# Stepwise replacements in a minibinder against a bacterial metallo-beta-lactamase superfamily protein

Target sequence: MLHTDVAPGVHRLAHADVNVYLIEDDDGVTVVDTGLPATARRIEDAISRLGRRVDEVRGVVLTHAHFDHVGSAKRLRERWRVPVWAHRDEKFLAAHPYRYQHERNRLLYPVRYPACIPVLTRMTVAGALWVRGIDDVTLFHDSEPLDLPGRPVPLHTPGHTYGHCALHLPDRDTVIVGDAIVTLDPYTGRHGPQIVSGAATADSTTALASLSAIAGTGAKNVLVGHGETWHDGAAAAVERAVLAGPS

Starting binder sequence: LLFIPAVLPAYGLDFAEDMEKLGYDFDAEDDVDDGEILTDEQYDKKFKRVMKKHMKWIKKTYLN

Predicted structure:
């Protein structure tokens, strides 16, 4: 489902409980994350619903390369002929989306948190079990604005993955935080600002520590990787996530 | 037994990781041209075919 203007000129596409963001400016569109394999068609439909053509996309930026965020990247790069950007430390995972560290056994979570069952099922139907990795991504490794529509500023926020980055849009009072903060945890089904559970988080201690970079933006709009947008400020979202703790 | 269908998606992710580590070529299993966008009906047919190939590979690798 497409949610227009969740921040000024930034749109959220929710598919299979995974969020993709579309950043518009006069120069075109930046796509942030790519969901799952079935998400590709929905991304193009969203671009069309915004009155844009796919040839106005200037690039794709990955917050991180878990299978549910990189899932359409290879297909869309081939189709659109645009760069796919990722942090230098995410290069391996982009090529191998299933080979991520996770602190806890995934199998505990459907037993303990049955509310995750619909979430994981929707992801499976959307192609979670046959995601293709992507080689030769365009790397960034510093905090300089990317030369893309919206000029997103990467903030290294490791912990969920080693190369995880948030994207700050200072002129739009907005930070796209990927899975550094979610408002729906896919593995517990719990709502509200929190880090992702140990089923999919490499290092919860590092993930919690890195949230200070997000709070430091002072952004009002916090655009998460899973769940609803947070409009009550980055500092409040971070405070809630720290109080929720690891799961 | 209410939990068995819930556990299958979590097992699927462990199998996908193992398949990649053991040299399964996800690109070879995708018989759709790169860059082609499928309709929902085409995707459903593709999904069923791919999942059948994955189950056959798992059976051959772990159960034979």
């Amino acid at each position: 489902m497409l949610h227009t203007d969740v921040a000024p000129g930034v749109h959220r596409l929710a598919h299979a409980d995974v969020n993709v963001y579309l950043i518009e400016d006069d120069d075109g569109v930046t796509v942030v994350d790519t969901g799952l394999p079935a998400t590709a068609r929905r991304i193009e439909d969203a671009i069309s619903r915004l009155g844009r053509r796919v040839d106005e996309v200037r690039g794709v930026v990955l917050t991180h390369a878990h299978f549910d965020h990189v899932g359409s990247a290879k297909r869309l790069r081939e189709r659109w002929r645009v760069p796919v950007w990722a942090h230098r430390d995410e290069k391996f995972l982009a090529a191998h989306p299933y080979r991520y560290q996770h602190e806890r056994n995934r199998l505990l979570y459907p037993v303990r948190y049955p509310a995750c069952i619909p979430v994981l099922t929707r992801m499976t139907v959307a192609g979670a079990l046959w995601v293709r990795g992507i080689d030769d991504v365009t790397l960034f490794h510093d905090s300089e604005p990317l030369d893309l529509p919206g000029r997103p500023v990467p903030l290294h926020t490791p912990g969920h993955t080693y190369g995880h980055c948030a994207l700050h849009l200072p002129d739009r009072d907005t930070v796209i935080v990927g899975d550094a903060i979610v408002t729906l945890d896919p593995y517990t089904g719990r709502h509200g600002p929190q880090i992702v559970s140990g089923a999919a988080t490499a290092d919860s201690t590092t993930a919690l520590a890195s949230l200070s970079a997000i709070a430091g933006t002072g952004a009002k709009n916090v655009l998460v990787g899973h769940g609803e947008t947070w409009h009550d400020g980055a500092a409040a979202a971070v405070e809630r996530a720290v109080l929720a703790g690891p799961s | 037994l209410l939990f068995i269908p819930a556990v299958l998606p979590a097992y699927g992710l462990d199998f996908a990781e193992d398949m990649e580590k053991l040299g399964y070529d996800f690109d070879a299993e995708d018989d759709v041209d790169d860059g082609e966008i499928l309709t929902d009906e085409q995707y459903d047919k593709k999904f069923k075919r791919v999942m059948k190939k994955h189950m056959k590979w798992i059976k051959k690798t772990y159960l034979n």

All structures and outcomes below were predicted computationally rather than measured, and real binding may differ.

## Step 1. P9F, Y11L and Y43I

In binder helix 1, P9 contacted target L120 and Y11 contacted target L107. In helix 2, Y43 lay against target A38, A126 and W130 and hydrogen-bonded to the backbone of V125–G127. Under these replacements, the predicted interaction was disfavoured, and the starting design remained the parent sequence. F9 additionally reached target F67, M123 and Y187, and L11 retained L107, but I43 kept only A38 and W130. Losing the aromatic ring and its hydrogen bonds may have outweighed the gains.

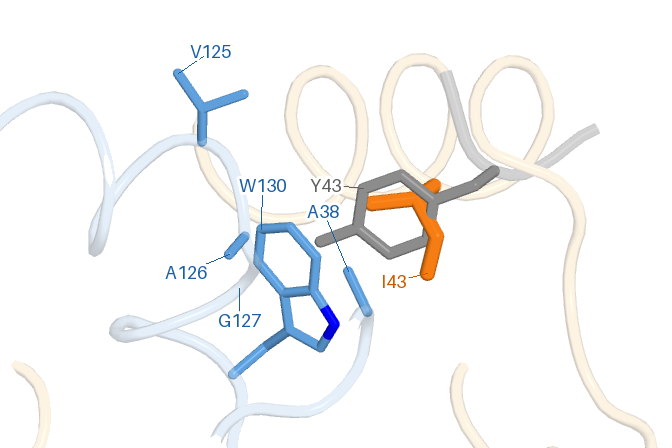
Binder Y43I near target A38, V125–G127 and W130, with the old side chain gray, the new one orange and target residues blue. Throughout, dashed lines are the polar contacts of just the one model drawn; the discussion ignores those that don't recur across predictions.

## Step 2. E20F and Y43R

Binder E20, in helix 1, hydrogen-bonded to target H96, while Y43 occupied the patch around target A38 and W130. The predicted effect on binding was strongly detrimental, and the pair was discarded. The variant could not be placed reliably, although arginine plausibly suited that largely nonpolar patch poorly.

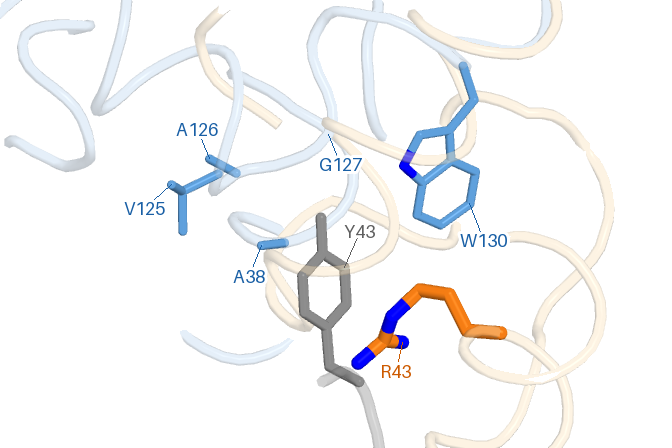
Binder Y43R, overlaid on the earlier pose, near target A38, A126 and W130.

## Step 3. A10D, E17D and E36S

In binder helix 1, A10 touched target R106 and L107, and E17 touched target Y98 and paired with R106. Loop residue E36 formed a backbone hydrogen bond with target R75. Placed in the parent sequence, the replacements shifted predicted binding very unfavourably and were dropped. No dependable complex emerged; a carboxylate beside target L107 and a shorter acid at binder position 17 were both possible liabilities.

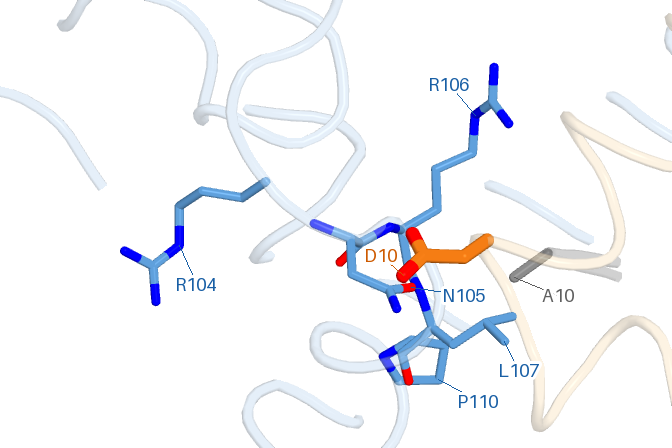
Binder A10D, overlaid on the earlier pose, near target R106, L107 and P110.

## Step 4. G12F and A16Y

In binder helix 1, G12 grazed target L129 and A16 rested against target Y98. What the replacements did was greatly reduce predicted binding, and neither was kept. The binding geometry was uncertain, but the added rings may have crowded a helix face that needed to approach closely.

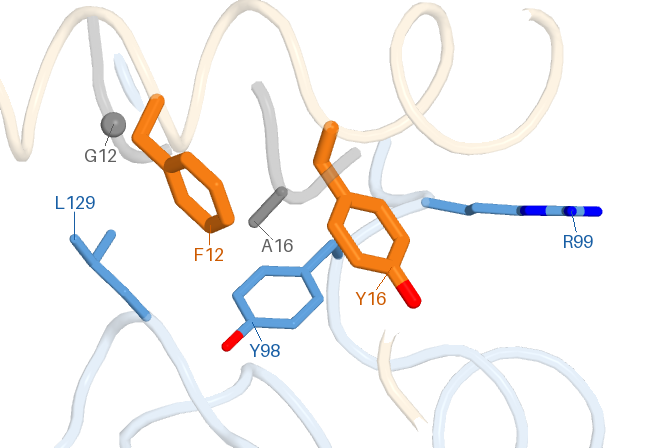
Binder A16Y and G12F near target Y98, R99 and L129.

## Step 5. A6I and L13N

In binder helix 1, A6 contacted target I117, and L13 sat among target F67, Y98, R106 and L129. Relative to the parent sequence, the pair made the modelled interaction far weaker and was rejected. New contacts could not be assigned. A polar amide in the mostly hydrophobic site of L13 was a likely cost, though it was not tested alone.

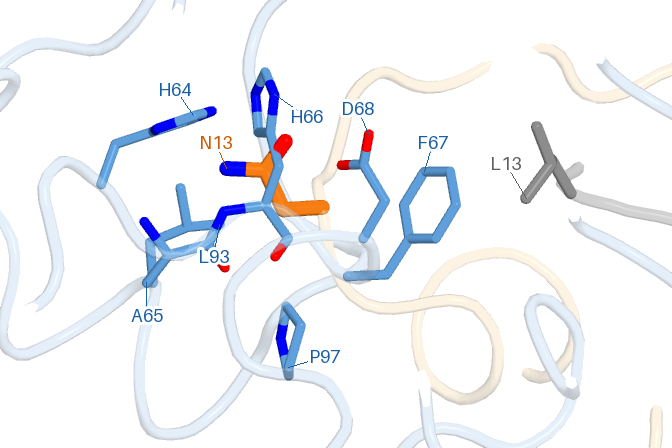
Binder L13N, overlaid on the earlier pose, near target H64–D68, L93 and P97.

## Step 6. D14G and D40P

Binder D14, in helix 1, formed a salt bridge with target R106, as did D40, in helix 2, with target R41 and R42. Under this variant, the predicted interaction was strongly disfavoured, and the parent sequence stood. No reliable arrangement was found. Both replacements removed complementary charge, and glycine and proline may also have destabilized the helices.

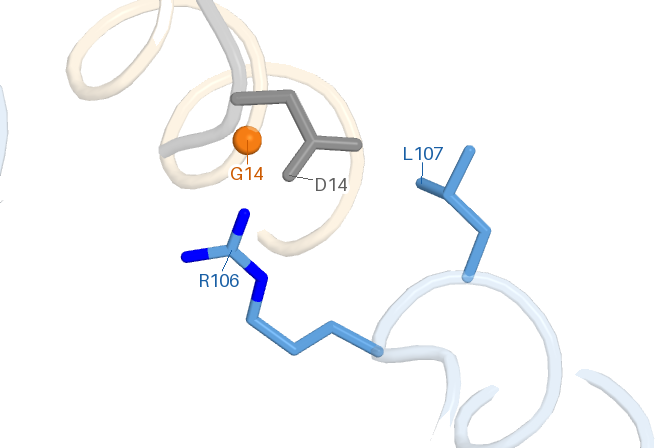
Binder D14G near target R106 and L107.

## Step 7. I37Y and L38Q

In the binder loop, I37 lay against target A40, R41, R75 and R79, while L38 brushed target R41. The computed effect on binding was detrimental, and the pair was set aside. Without a trustworthy complex, the cause remained unclear, although both replacements added polar groups to nonpolar positions.

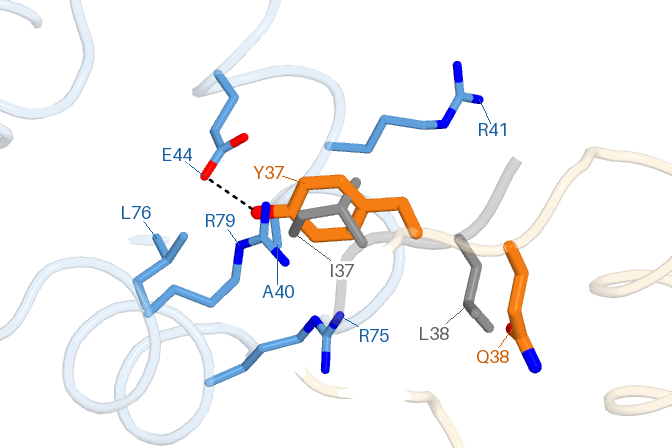
Binder I37Y and L38Q near target A40, R41, R75 and R79.

## Step 8. D34Q and G35Q

Binder loop residue D34 touched target E78 and paired with target R132, and G35 made a backbone hydrogen bond with target R79. Introduced into the parent sequence, the glutamines shifted predicted binding sharply for the worse and were not retained. The binder's placement was unresolved. Losing an acid near target arginines, or the backbone freedom of glycine, could have been responsible.

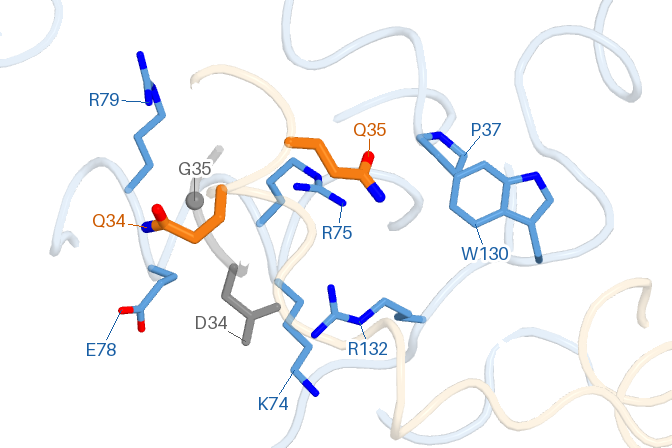
Binder G35Q and D34Q, overlaid on the earlier pose, near target R75, E78, R79 and R132.

## Step 9. P9I, K21I and I37F

In binder helix 1, P9 contacted target L120 and K21 contacted target R99; loop residue I37 met target A40, R41, R75 and R79. What these replacements did was boost predicted binding, and the variant became the parent sequence. I9 added target T121, I21 retained R99, and F37 added E44. Elsewhere, binder L8 and H54 gained contact with target L129 as L13 lost it, and binder A6 and A10 released target I117 and R106, respectively. A phenyl ring may have fitted well along the arginine side chains, and removing proline may have steadied the helix, but the contributions were not separated.

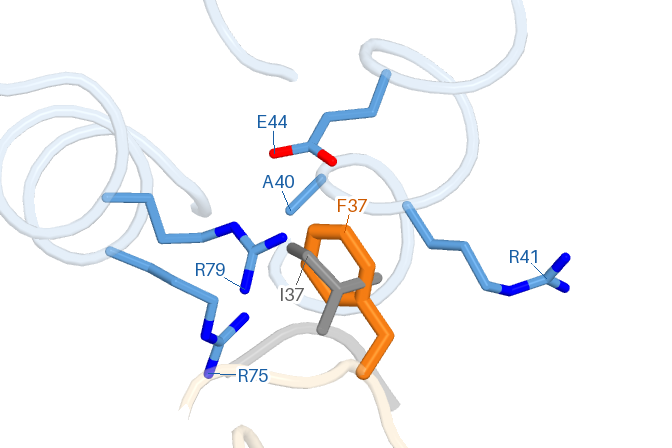
Binder I37F near target A40, R41, E44, R75 and R79.

## Step 10. A10V, Y11N and E29D

Binder A10 now grazed target P110, Y11 contacted target L107, and loop residue E29 touched target W130. Relative to the parent sequence, the replacements made the predicted interaction neither clearly stronger nor weaker and were not adopted. V10 engaged target R106, L107 and P110, N11 nearly lost L107, and D29 kept W130. Binder L8 and H54 also lost their interactions with target L129, so gains and losses perhaps cancelled.

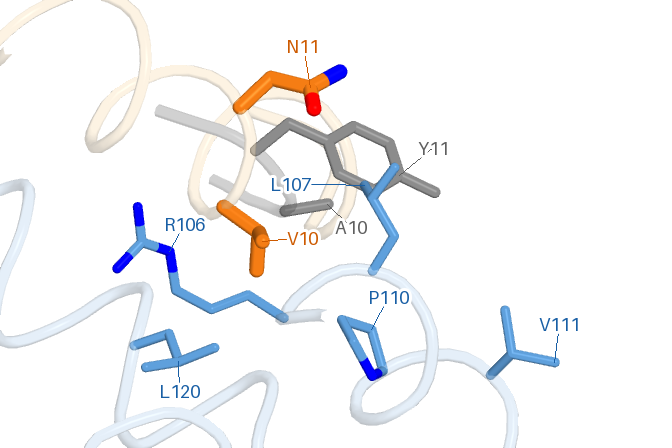
Binder A10V and Y11N near target R106, L107 and P110.

## Step 11. I4M, E17L and D31Q

Binder I4, near the N-terminus, contacted target T124, and E17 met target Y98 and paired with R106. Loop residue D31 had no persistent partner. Under this variant, the modelled interaction was heavily disfavoured, and nothing was carried forward. No credible complex was obtained. Together with step 3, this suggested a role for glutamate at position 17, although neither step isolated it.

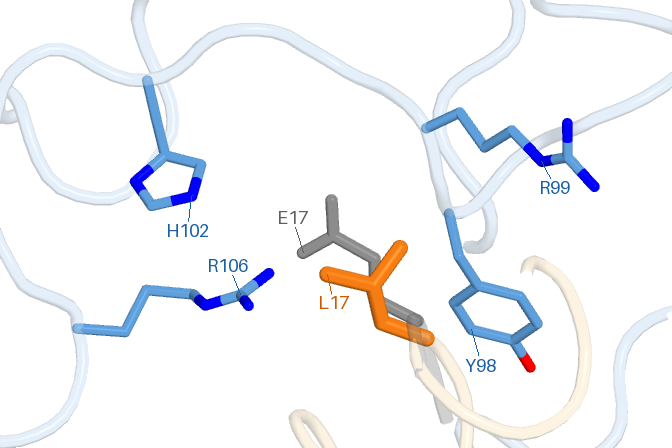
Binder E17L near target Y98, R99, H102 and R106.

## Step 12. A10V and Y43W

Binder A10 lightly touched target P110, while Y43 contacted target A38 and W130 and hydrogen-bonded to the backbone of V125 and G127. The predicted effect on binding was favourable, and both replacements entered the parent sequence. W43 covered target P37, A38, A126 and W130 and hydrogen-bonded to the V125 backbone, whereas V10 only skimmed target L107 and P110. Binder D33 and D40 gained salt bridges with target R75 and R42, respectively. The indole probably helped by offering a broader surface while still donating a hydrogen bond, though V10 may also have contributed.

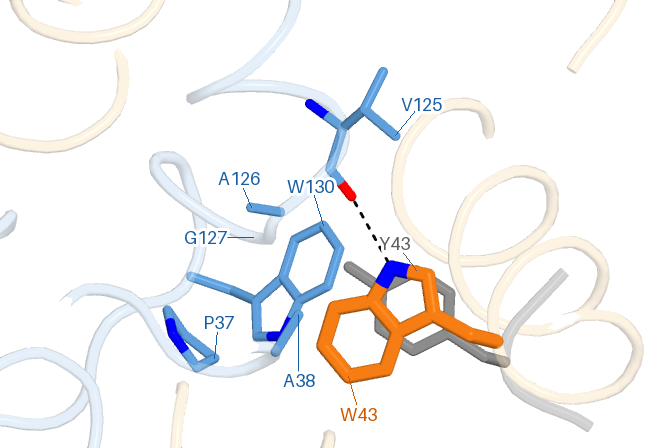
Binder Y43W near target P37, A38, V125–G127 and W130.

## Step 13. V7T, L22K and G35T

Binder V7 and L22, in helix 1, had no stable target contacts, and G35 made its backbone hydrogen bond with target R79. Placed in the parent sequence, the replacements shifted computed binding unfavourably and were discarded. T7 and K22 remained unengaged, and T35 scarcely reached target R79. Despite some gains along helix 1, binder L8, L13 and D33 lost interactions with target L129, Y98 and R75, respectively. A branched residue at position 35 may have strained the loop.

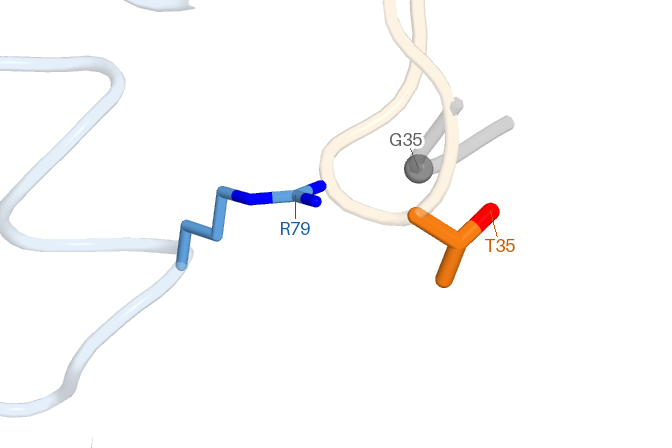
Binder G35T near target R79.

## Step 14. V7T and G35T

The same replacements of unengaged V7 and of G35, beside target R79, were made without L22K. What they did was reduce predicted binding, so the parent sequence was unchanged and L22K was not needed for a decline. T35 retained the backbone hydrogen bond, but the salt bridge between binder D33 and target R75 again disappeared, consistent with a loop that preferred glycine.

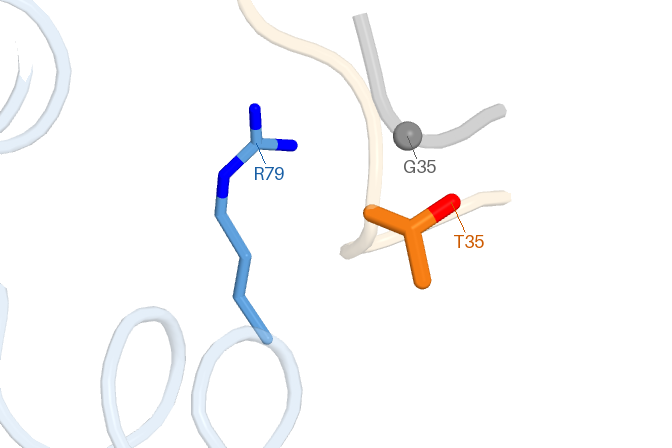
The binder replacement G35T beside target R79.

## Step 15. D27Q and F37W

In the binder loop, D27 formed salt bridges with target K74 and R132, and F37 contacted target A40, R41, E44, R75 and R79. Relative to the parent sequence, the pair made the predicted interaction weaker and was rejected. W37 added target L76 and a hydrogen bond to E44. However, Q27 touched target R132 without charge pairing, and binder D30 also lost its salt bridge there. The electrostatic losses may have exceeded any benefit of the larger ring.

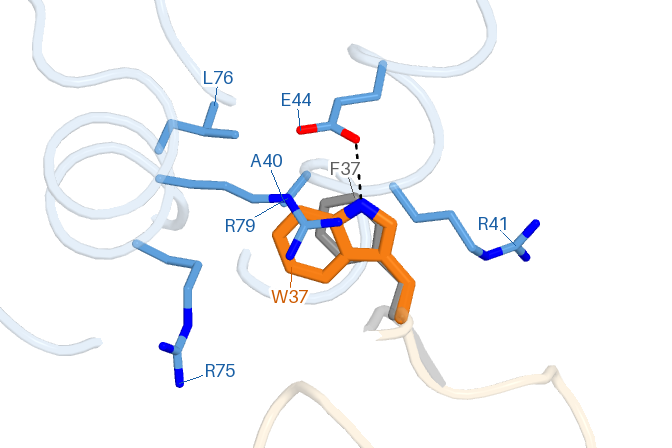
Binder F37W near target R41, E44, R75, L76 and R79.

## Step 16. L13I and E20N

Binder L13 contacted target F67, Y98 and R106, while E20 hydrogen-bonded to target H96 and paired with R99. Under this variant, the computed interaction was disfavoured, and neither replacement was kept. I13 retained only target F67, and N20 made only a hydrogen bond to target R99. Leucine's shape and glutamate's reach and charge may each have mattered.

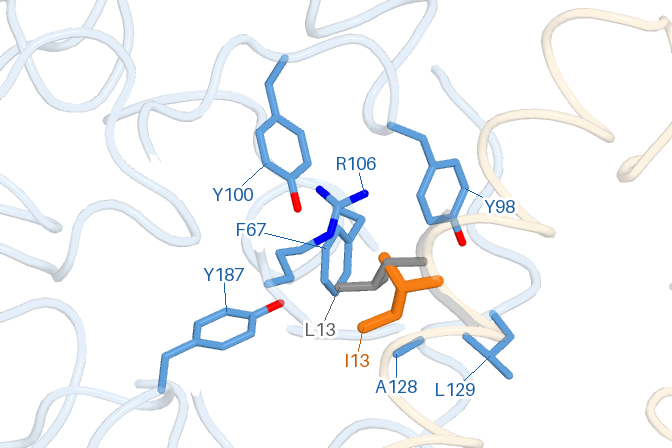
Binder L13I near target F67, Y98, R106 and L129.

## Step 17. D33G and V50L

Binder loop residue D33 formed a salt bridge with target R75, and V50, in helix 2, rested on target W130. The predicted effect on binding was severely detrimental, and the parent sequence was retained. L50 still contacted target W130, but G33 had no lasting partner. Binder F26 also left target Y98 and D27 lost its pairing with target K74, suggesting a wider disturbance of the loop.

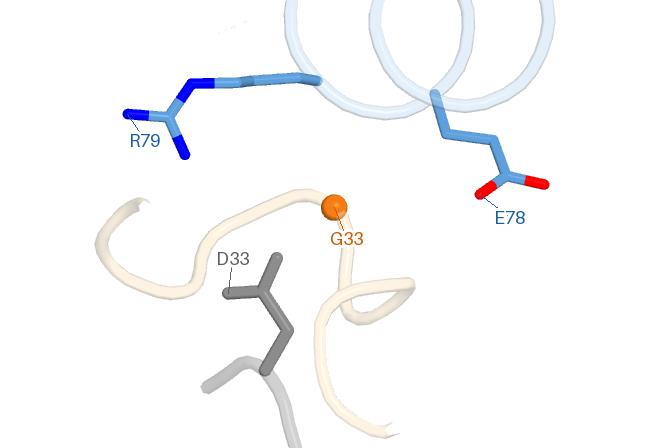
Binder D33G near target E78 and R79, with the old binder overlaid on the new pose.

## Step 18. V7T and H54F

Binder V7 lacked a stable target contact, and H54, in helix 2, hydrogen-bonded to the backbone of target L129. Placed in the parent sequence, the replacements shifted predicted binding favourably and were both adopted. Neither new side chain consistently touched the target, so direct contacts did not explain the gain. Binder I4, L8 and I9 gained target T121, T124 and L120, respectively, possibly reflecting a better-seated helix 1, while E20, F26 and D27 lost some interactions. The presence of V7T here pointed to G35T as the likelier liability in steps 13 and 14.

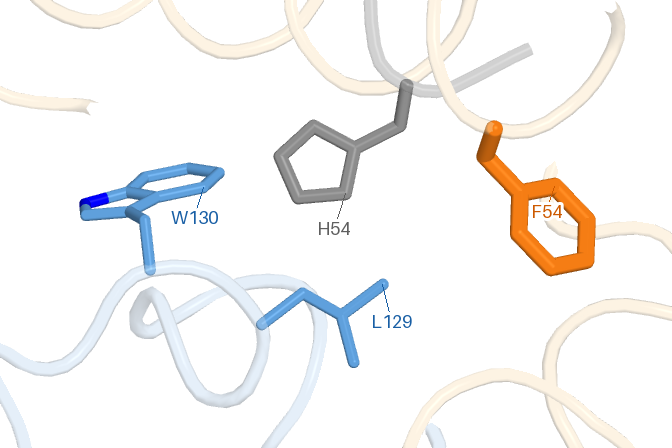
Binder H54F near target L129 and W130.

## Final design and target preferences

The best design carried V7T, P9I, A10V, K21I, I37F, Y43W and H54F. It was predicted to bind far better than the starting design, with a confidently modelled interface.

Final binder sequence: LLFIPATLIVYGLDFAEDMEILGYDFDAEDDVDDGEFLTDEQWDKKFKRVMKKFMKWIKKTYLN

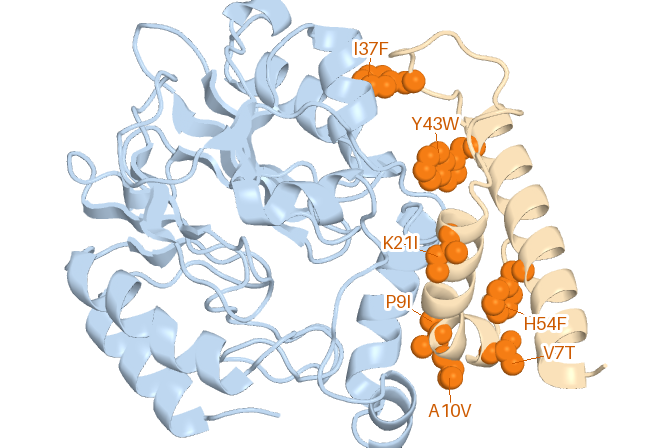
The final complex, with the target pale blue, the binder pale orange and side chains differing from the start shown as orange spheres.

The predictions favoured a binder combining nonpolar packing with acids directed at target arginines, although replacements were always assessed in groups. On helix 1, they favoured aliphatic residues at positions 8–10 against target L107, L120, T124 and L129, leucine at 13 against target F67, Y98 and R106, and small residues at 12 and 16. Acidic D14, E17 and E20 complemented the target surface around R99 and R106.

In the loop, the predictions favoured acids, including D27 and D33, near the basic target surface around R75 and R132, with glycine at 35 and phenylalanine at 37 among target R41, R75 and R79. On helix 2, they favoured tryptophan at 43 against target P37, A38, A126 and W130, with binder F26, F47 and V50 also surrounding W130. Variants that removed these acids, enlarged positions 12, 16 or 35, altered L13, gave up the ring at 43, or introduced glycine and proline into the helices were predicted to bind less well.